The target is a DUF5615 domain-containing protein from Limnothrix.

Target sequence: MLLTPPQPVSQPRLGFYLDDSLDPAVSAALRGYGVRATRPTEVKLQNQSDATQLLFAHRHQLVFVTAEVTLVKFAGSQKDHGGVVYSPLALPIGRIVRQLLLLYETFQPTELAGKIEILS

Starting nanobody, numbered sequentially along its chain: QVQLVESGGGLVQAGGSLRLSCAASGSISFLGSMGWYRQAPGKERELVAAIYGNGRTNYADSVKGRFTISRDNAKNTVYLQMNSLKPEDTAVYYCNFEAINLDDDYVSTTDYWGKGTPVTVSS

Predicted complex (target, then binder):
């Protein structure tokens, strides 16, 4: 049974937008646990600019996840985003999933807005 | 390695209620989801309700407000409470467990299915 913390009914939980640099299995695992996870092809953004995808994630309160340093640099210059998570290319896929689940359990969306987190 | 055993199906009058149970044997990870699908004759199998590892639930539009999924982790059992039953709910109901296999180097899913339990709603 799950009586962890009090649960504000109106507060959204952290969700993730995982760009095409991430293995699709990452989003599948997050969704299997019940975490919102979206990929570009599911919302027809796979051929759109970094700016368009970052804006979409922000509007839907999704933290942007990428393995591409260029996206991270672009987000740094934007500052008006819902949060970005950088996943270095060398990280094992299971580590990526565990790190994202840890963020989910640790942070609310407002706490990651405008910030860049680096997975390790 | 997981076995799913459904029970609680049968014949019921329209407006009535049934409670389906699905007991899982073997190791159940909280990273997976459990749920119910149904298949009426001549139709494709469709999701009815799911409950995820974090407790979030999801329902087909056609059953929202009438059906409730719940889980008893101590018994590794998921339930589907079906109220206000209609003839269009007539189908074979299948329990599903989508296991998430998580290792540092590997992420995969495995679907386990029950044999199904028939539900008939007569007018």
């Amino acid at each position: 049974m799950l009586l962890t913390p009090p649960q504000p009914v109106s507060q959204p939980r952290l969700g993730f937008y995982l760009d095409d640099s991430l293995d699709p299995a990452v989003s599948a695992a997050l969704r299997g646990y019940g975490v919102r996870a979206t990929r570009p092809t599911e919302v027809k953004l796979q051929n759109q600019s970094d700016a368009t995808q970052l804006l979409f994630a922000h509007r839907h309160q999704l933290v942007f996840v990428t393995a591409e340093v260029t996206l991270v640099k672009f987000a740094g210059s934007q500052k008006d985003h819902g949060g970005v998570v950088y996943s270095p290319l060398a990280l094992p896929i299971g580590r990526i999933v565990r790190q994202l689940l840890l963020l989910y359990e640790t942070f609310q969306p407002t706490e990651l807005a405008g910030k860049i987190e680096i997975l390790s | 390695q997981v076995q799913l055993v459904e029970s609680g199906g049968g014949l019921v009058q329209a407006g009535g209620s049934l409670r389906l149970s699905c007991a899982a044997s073997g190791s159940i990870s909280f990273l997976g989801s459990m749920g119910w699908y149904r298949q009426a004759p001549g139709k494709e199998r469709e999701l009815v309700a799911a409950i995820y590892g974090n407790g979030r639930t999801n329902y087909a539009d056609s059953v929202k407000g009438r059906f409730t999924i719940s889980r008893d982790n101590a018994k590794n059992t998921v339930y589907l409470q079906m109220n206000s039953l209609k003839p269009e709910d007539t189908a074979v109901y299948y329990c599903n467990f989508e296991a998430i296999n998580l290792d540092d180097d590997y992420v995969s899913t495995t679907d386990y299915w029950g044999k199904g339990t028939p539900v008939t709603v007569s007018s």

All structures and outcomes here come from computational prediction, not from laboratory measurement.

## Trial 1: position 29

What does changing the binder's serine 29 to glutamate do?

It is predicted to improve binding, and the variant becomes the running best. Neither side chain keeps a steady target contact from this CDR1 position. In CDR3, Asp103 takes over Asp104's backbone hydrogen bond to target Gly94, while Asp104 settles against target Pro92 and loses its salt bridge to target Arg98. These shifts do not clearly explain the gain.

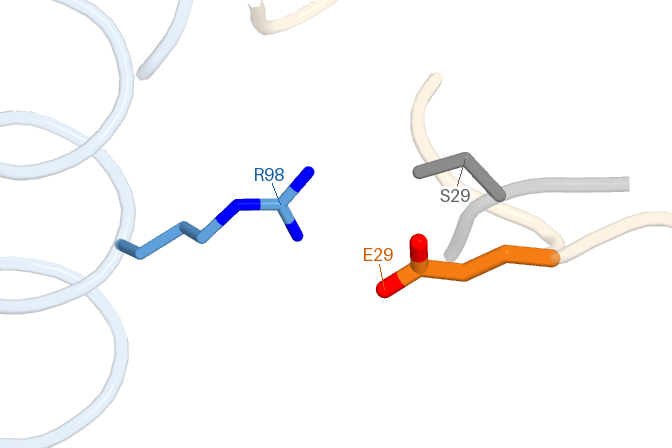
Serine 29 to glutamate near target Arg98, with the old binder laid onto the new pose, the old side chain gray, the new one orange and the target blue. The close-ups each come from a single predicted structure, whose polar contacts are dashed; the text goes by what most predictions agree on, which may be fewer bonds.

## Trial 2: positions 32 and 104

How does the binder fare with glycine 32 to leucine and aspartate 104 to proline?

The pair is predicted to be severely damaging and is dropped. Binder Gly32 had grazed target Gly32 and Tyr33, and Asp104 had touched target Pro92 and bonded to the Ile93 backbone. The variant cannot be placed reliably. Leucine may crowd the interface, and proline lacks a backbone amide hydrogen to donate, so either could be responsible.

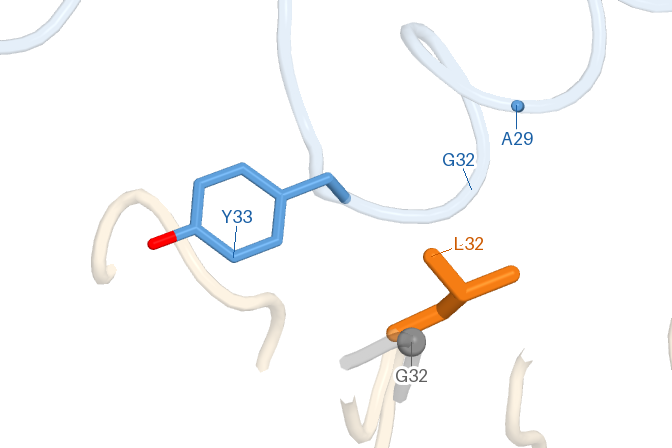
Glycine 32 to leucine, laid onto the earlier pose beside target Ala29, Gly32 and Tyr33.

## Trial 3: position 33

What follows from changing serine 33 to alanine in CDR1?

This replacement is predicted to impair binding, so serine stays. Both residues only brush target Gly32, and the backbone bond to target Gly94 moves from binder Asp103 back to Asp104. The local contacts offer no clear cause.

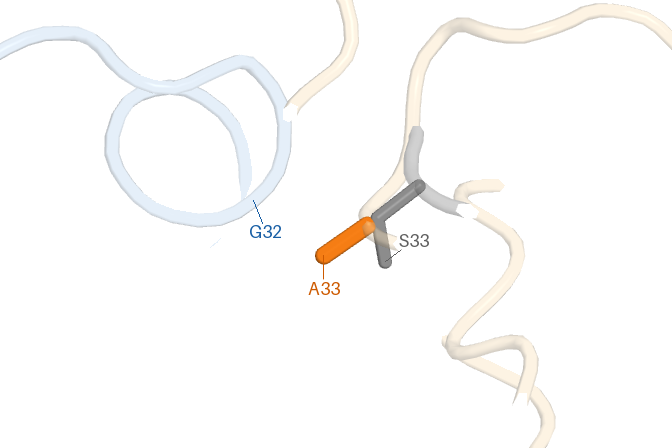
Serine 33 to alanine beside target Gly32.

## Trial 4: position 32

What is the effect of changing the binder's glycine 32 to asparagine?

Binding is predicted to be greatly impaired, and the running best stands. Glycine's light contact with target Gly32 and Tyr33 gives way to an uncertain pose. Since both polar asparagine and nonpolar leucine accompany this result, the position may lack room for such side chains or need glycine's backbone flexibility.

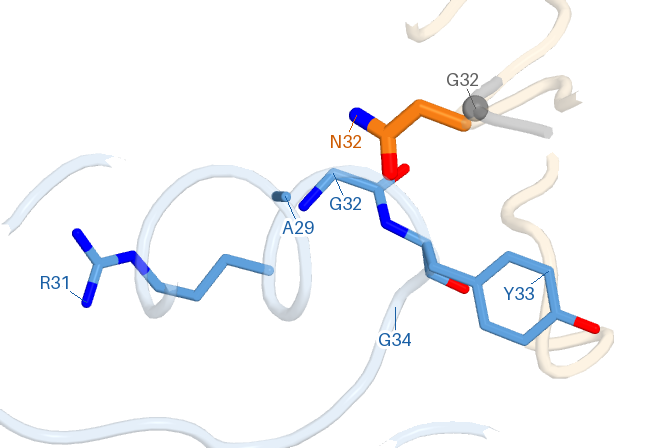
Glycine 32 to asparagine, laid onto the earlier pose near target Ala29, Arg31, Gly32, Tyr33 and Gly34.

## Trial 5: positions 56 and 107

What happens when arginine 56 to serine in CDR2 accompanies valine 107 to isoleucine in CDR3?

Together they are predicted to be advantageous, and both are carried forward. Ser56 skims target Gly34, as arginine did. Where valine rested on target Ile93 alone, isoleucine also reaches Ala25 and Ala29. Its extra carbon plausibly covers this nonpolar helical patch better, though the trial does not separate the two replacements.

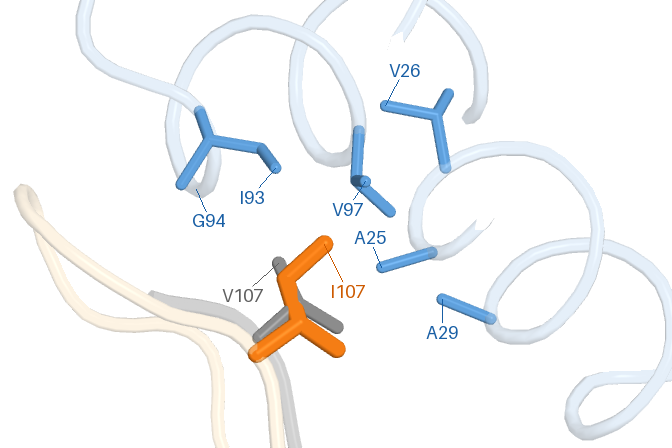
Valine 107 to isoleucine among target residues including Ala25, Ala29 and Ile93.

## Trial 6: positions 52 and 54

How do tyrosine 52 to asparagine and asparagine 54 to methionine affect the binder?

These CDR2 replacements are predicted to impair binding sharply, and neither is kept. Tyr52 had lain against target Tyr33 and Gly34, while Asn54 had nestled among target Tyr33, Gly34 and Tyr104, hydrogen bonding to each. No dependable pose remains. Losing the aromatic ring, the hydrogen-bonding amide at 54, or both probably undoes this fit.

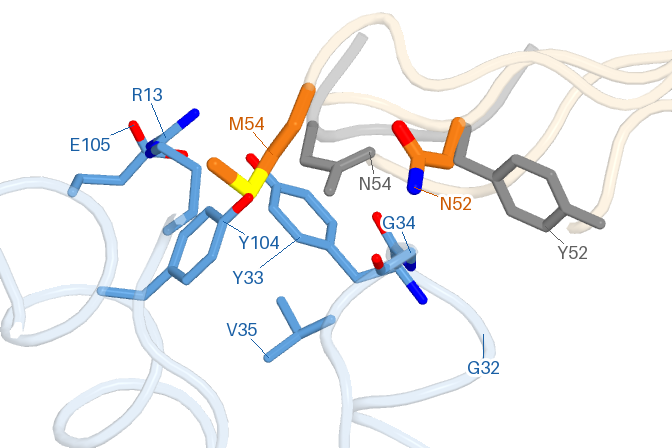
Tyrosine 52 to asparagine and asparagine 54 to methionine, laid onto the earlier pose near target Tyr33, Gly34 and Tyr104.

## Trial 7: position 58

What comes of changing asparagine 58 to lysine in CDR2?

Lysine is predicted to improve binding and joins the running best. Neither residue makes lasting contact with the target. The added positive charge might act at a distance, but the contacts leave the gain unexplained.

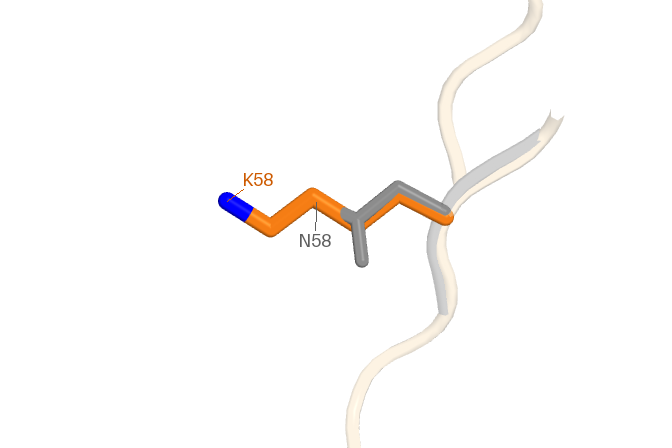
Asparagine 58 to lysine, with no target residue close enough to draw.

## Trial 8: positions 33, 103 and 109

How does the binder respond to serine 33 to alanine, aspartate 103 to tyrosine and threonine 109 to glutamate?

The set is predicted to be highly damaging and is discarded. Position 33 still brushes target Gly32, Tyr103 retains the backbone bond to target Gly94, and position 109 has no steady partner before or after. Binder Leu102 loses contact with target Gly94, which may contribute, but no single replacement can be blamed.

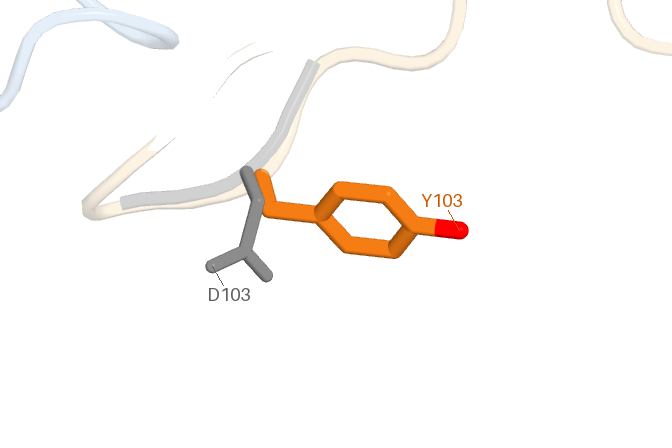
Aspartate 103 to tyrosine, with no target residue near enough to show.

## Trial 9: positions 98 and 103

What if glutamate 98 to arginine is paired with aspartate 103 to tyrosine in CDR3?

The pairing is predicted to impair binding heavily, leaving the running best unchanged. Binder position 98 has no stable target contact with either charge, and the backbone bond from 103 to target Gly94 survives. The loop becomes less negative, but no contact change accounts for the loss.

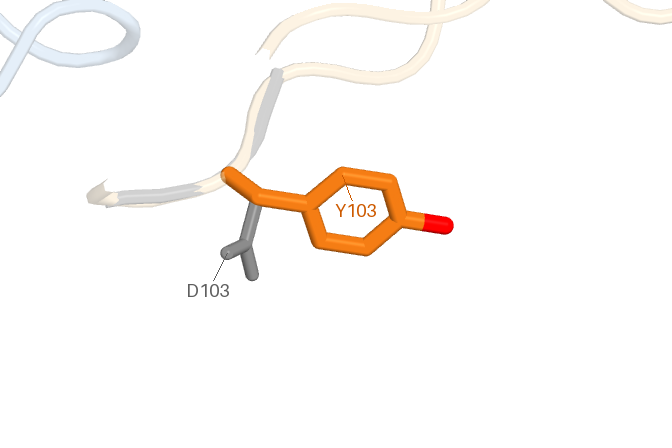
Aspartate 103 to tyrosine, with no target residue within drawing range.

## Trial 10: positions 29 and 98

What results from changing the binder's glutamate 29 to serine and glutamate 98 to arginine?

This combination is predicted to be very damaging and is set aside. In the running best, binder Glu29 by now forms a salt bridge with target Arg98, which neutral serine cannot replace. Binder position 98 remains without a steady partner, while Leu102 gains a backbone hydrogen bond to target Arg98 but loses contact with Gly94. The broken charge pair is a plausible cause, though it is not tested alone here.

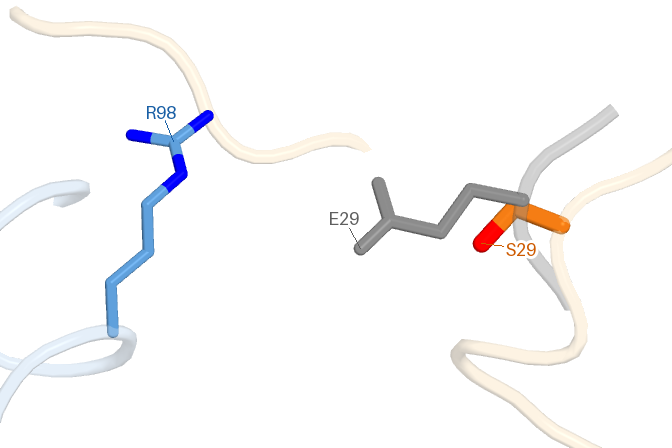
Glutamate 29 to serine beside target Arg98.

## Trial 11: position 102

How does leucine 102 to glutamate in CDR3 turn out?

It is predicted to impair binding severely, so leucine remains. Leucine had fitted against target Gly94, Val97 and Arg98, whereas the glutamate variant finds no convincing placement. Despite the nearby arginine, this site appears to need nonpolar bulk, probably because burying a carboxylate costs too much.

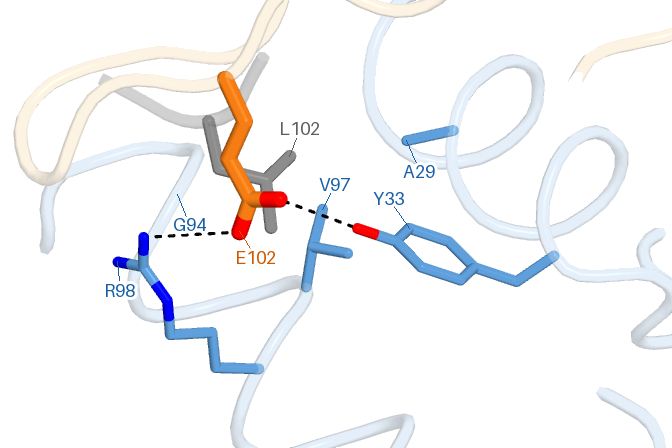
Leucine 102 to glutamate near target residues including Gly94, Val97 and Arg98.

## Trial 12: positions 33, 98 and 103

What do serine 33 to alanine, glutamate 98 to arginine and aspartate 103 to tyrosine do together in the binder?

They are predicted to improve binding, and all three enter the running best. The contacts do not show why: position 33 still grazes target Gly32, 98 has no steady partner, and 103 keeps its backbone bond to target Gly94. Only Ala33 distinguishes this variant from that of trial 9, yet alone it is predicted to be damaging in trial 3. Its effect seems to depend on the surrounding sequence.

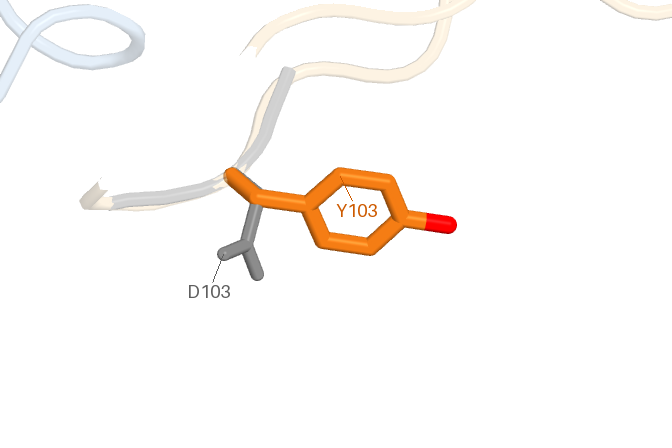
Aspartate 103 to tyrosine, with no target residue close enough to appear.

## Trial 13: positions 54, 103 and 105

Where do asparagine 54 to aspartate, tyrosine 103 to proline and aspartate 105 to asparagine leave the binder?

The trio is predicted to be strongly damaging and is not kept. Previously, Asn54 bonded to target Tyr33, Gly34 and Tyr104, Tyr103 bonded to target Gly94, and Asp105 lightly touched target Ile93. Now the pose is uncertain. Aspartate lacks asparagine's side-chain hydrogen bond donor and proline constrains the backbone, so either or both contact regions may suffer.

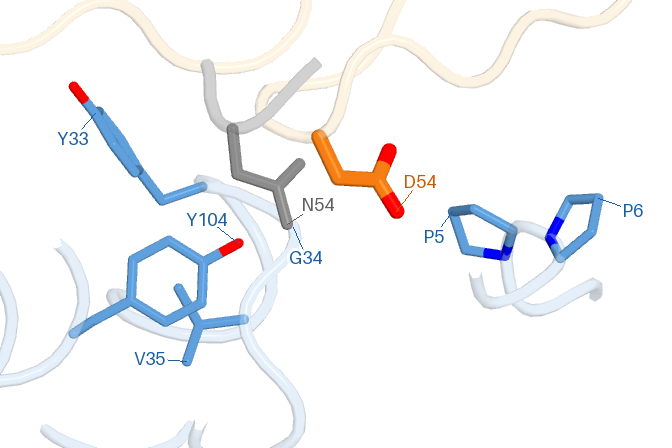
Asparagine 54 to aspartate near target residues including Tyr33, Gly34 and Tyr104.

## Trial 14: positions 32 and 107

What is the outcome of glycine 32 to leucine with isoleucine 107 to proline in the binder?

Binding is predicted to be much impaired, and the running best holds. Binder Gly32 had skimmed target Gly32 and Tyr33, and Ile107 had covered target Ala25, Ala29 and Ile93. The variant has no trustworthy pose, like the others lacking Gly32. Proline may also shrink the nonpolar contact or bend CDR3.

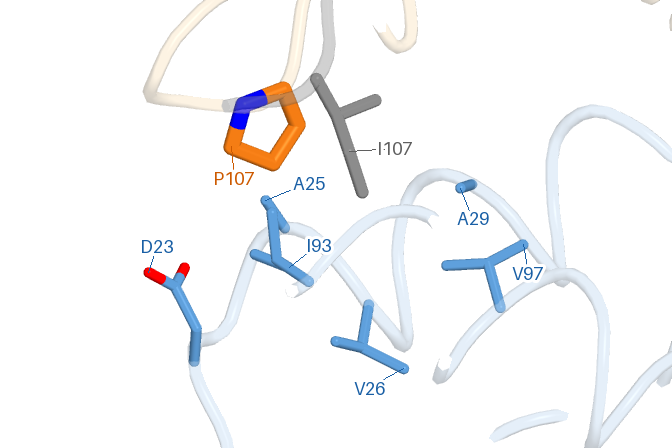
Isoleucine 107 to proline, laid onto the earlier pose near target Ala25, Ala29 and Ile93.

## Trial 15: positions 53 and 104

How does the binder take glycine 53 to lysine and aspartate 104 to threonine?

The two are predicted to be very damaging and are dropped. Gly53's backbone bond to target Tyr33 becomes a glancing contact with lysine. Thr104 still meets target Pro92, but its backbone bond shifts from Ile93 to Gly94, which binder Tyr103 releases. Binder Glu29 loses its salt bridge, and Asn54 no longer presses against target Tyr33. New contacts, from binder Ile100 to target Tyr33 and from the Leu102 backbone to target Arg98, apparently fail to compensate. Either replacement could drive this rearrangement.

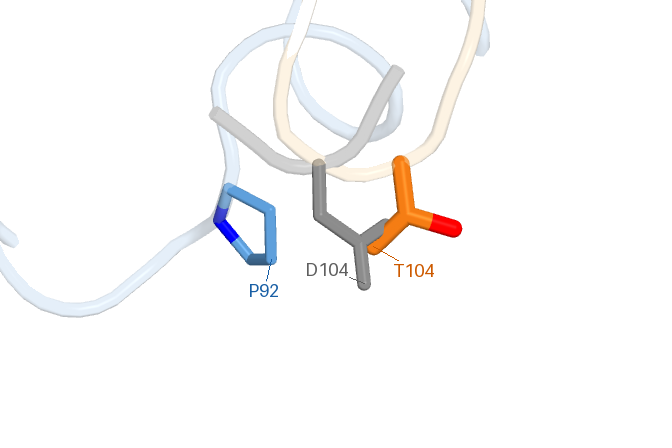
Aspartate 104 to threonine beside target Pro92.

## The overall best

The design from trial 12 is the overall best, predicted to bind far better than the start. It carries serine 29 to glutamate, serine 33 to alanine, arginine 56 to serine, asparagine 58 to lysine, glutamate 98 to arginine, aspartate 103 to tyrosine and valine 107 to isoleucine.

Final sequence: QVQLVESGGGLVQAGGSLRLSCAASGSIEFLGAMGWYRQAPGKERELVAAIYGNGSTKYADSVKGRFTISRDNAKNTVYLQMNSLKPEDTAVYYCNFRAINLYDDYISTTDYWGKGTPVTVSS

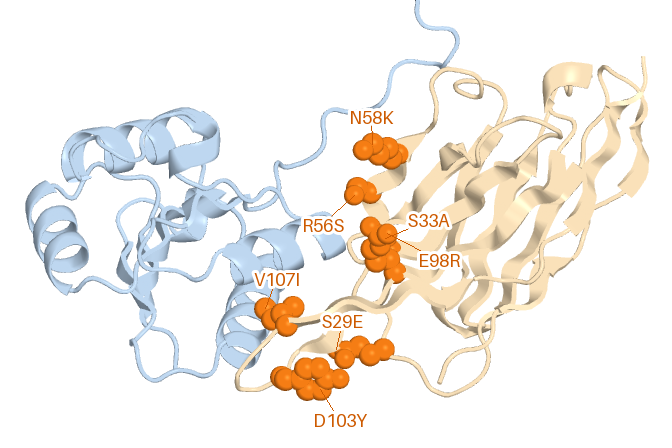
The final complex, with the target pale blue, the binder pale orange and side chains that differ from the start as orange spheres.

## What this target wants

The predictions favor nonpolar CDR3 side chains against the target's helices: Ile100 on target Ala29 and Gly32, Leu102 on target Gly94, Val97 and Arg98, and Ile107 on target Ala25, Ala29 and Ile93. Binder positions 103 and 104 add backbone bonds to target Gly94 and Ile93.

Around target Tyr33 and Gly34, they favor a binder with nonpolar Leu31, aromatic Tyr52, compact Gly53 and the amide of Asn54, a residue that also bonds to target Tyr104. An acidic side chain at binder position 29 complements target Arg98.

The clearest things to avoid are enlarging binder Gly32 and putting a negative charge at 102. Prolines at 103, 104 or 107 and replacements at 52 to 54 are also disfavored, though tested only alongside other changes. The binder's Ala33, Arg98 and Tyr103 are favored as a complete set, and every trial introducing only part of it is predicted to impair binding.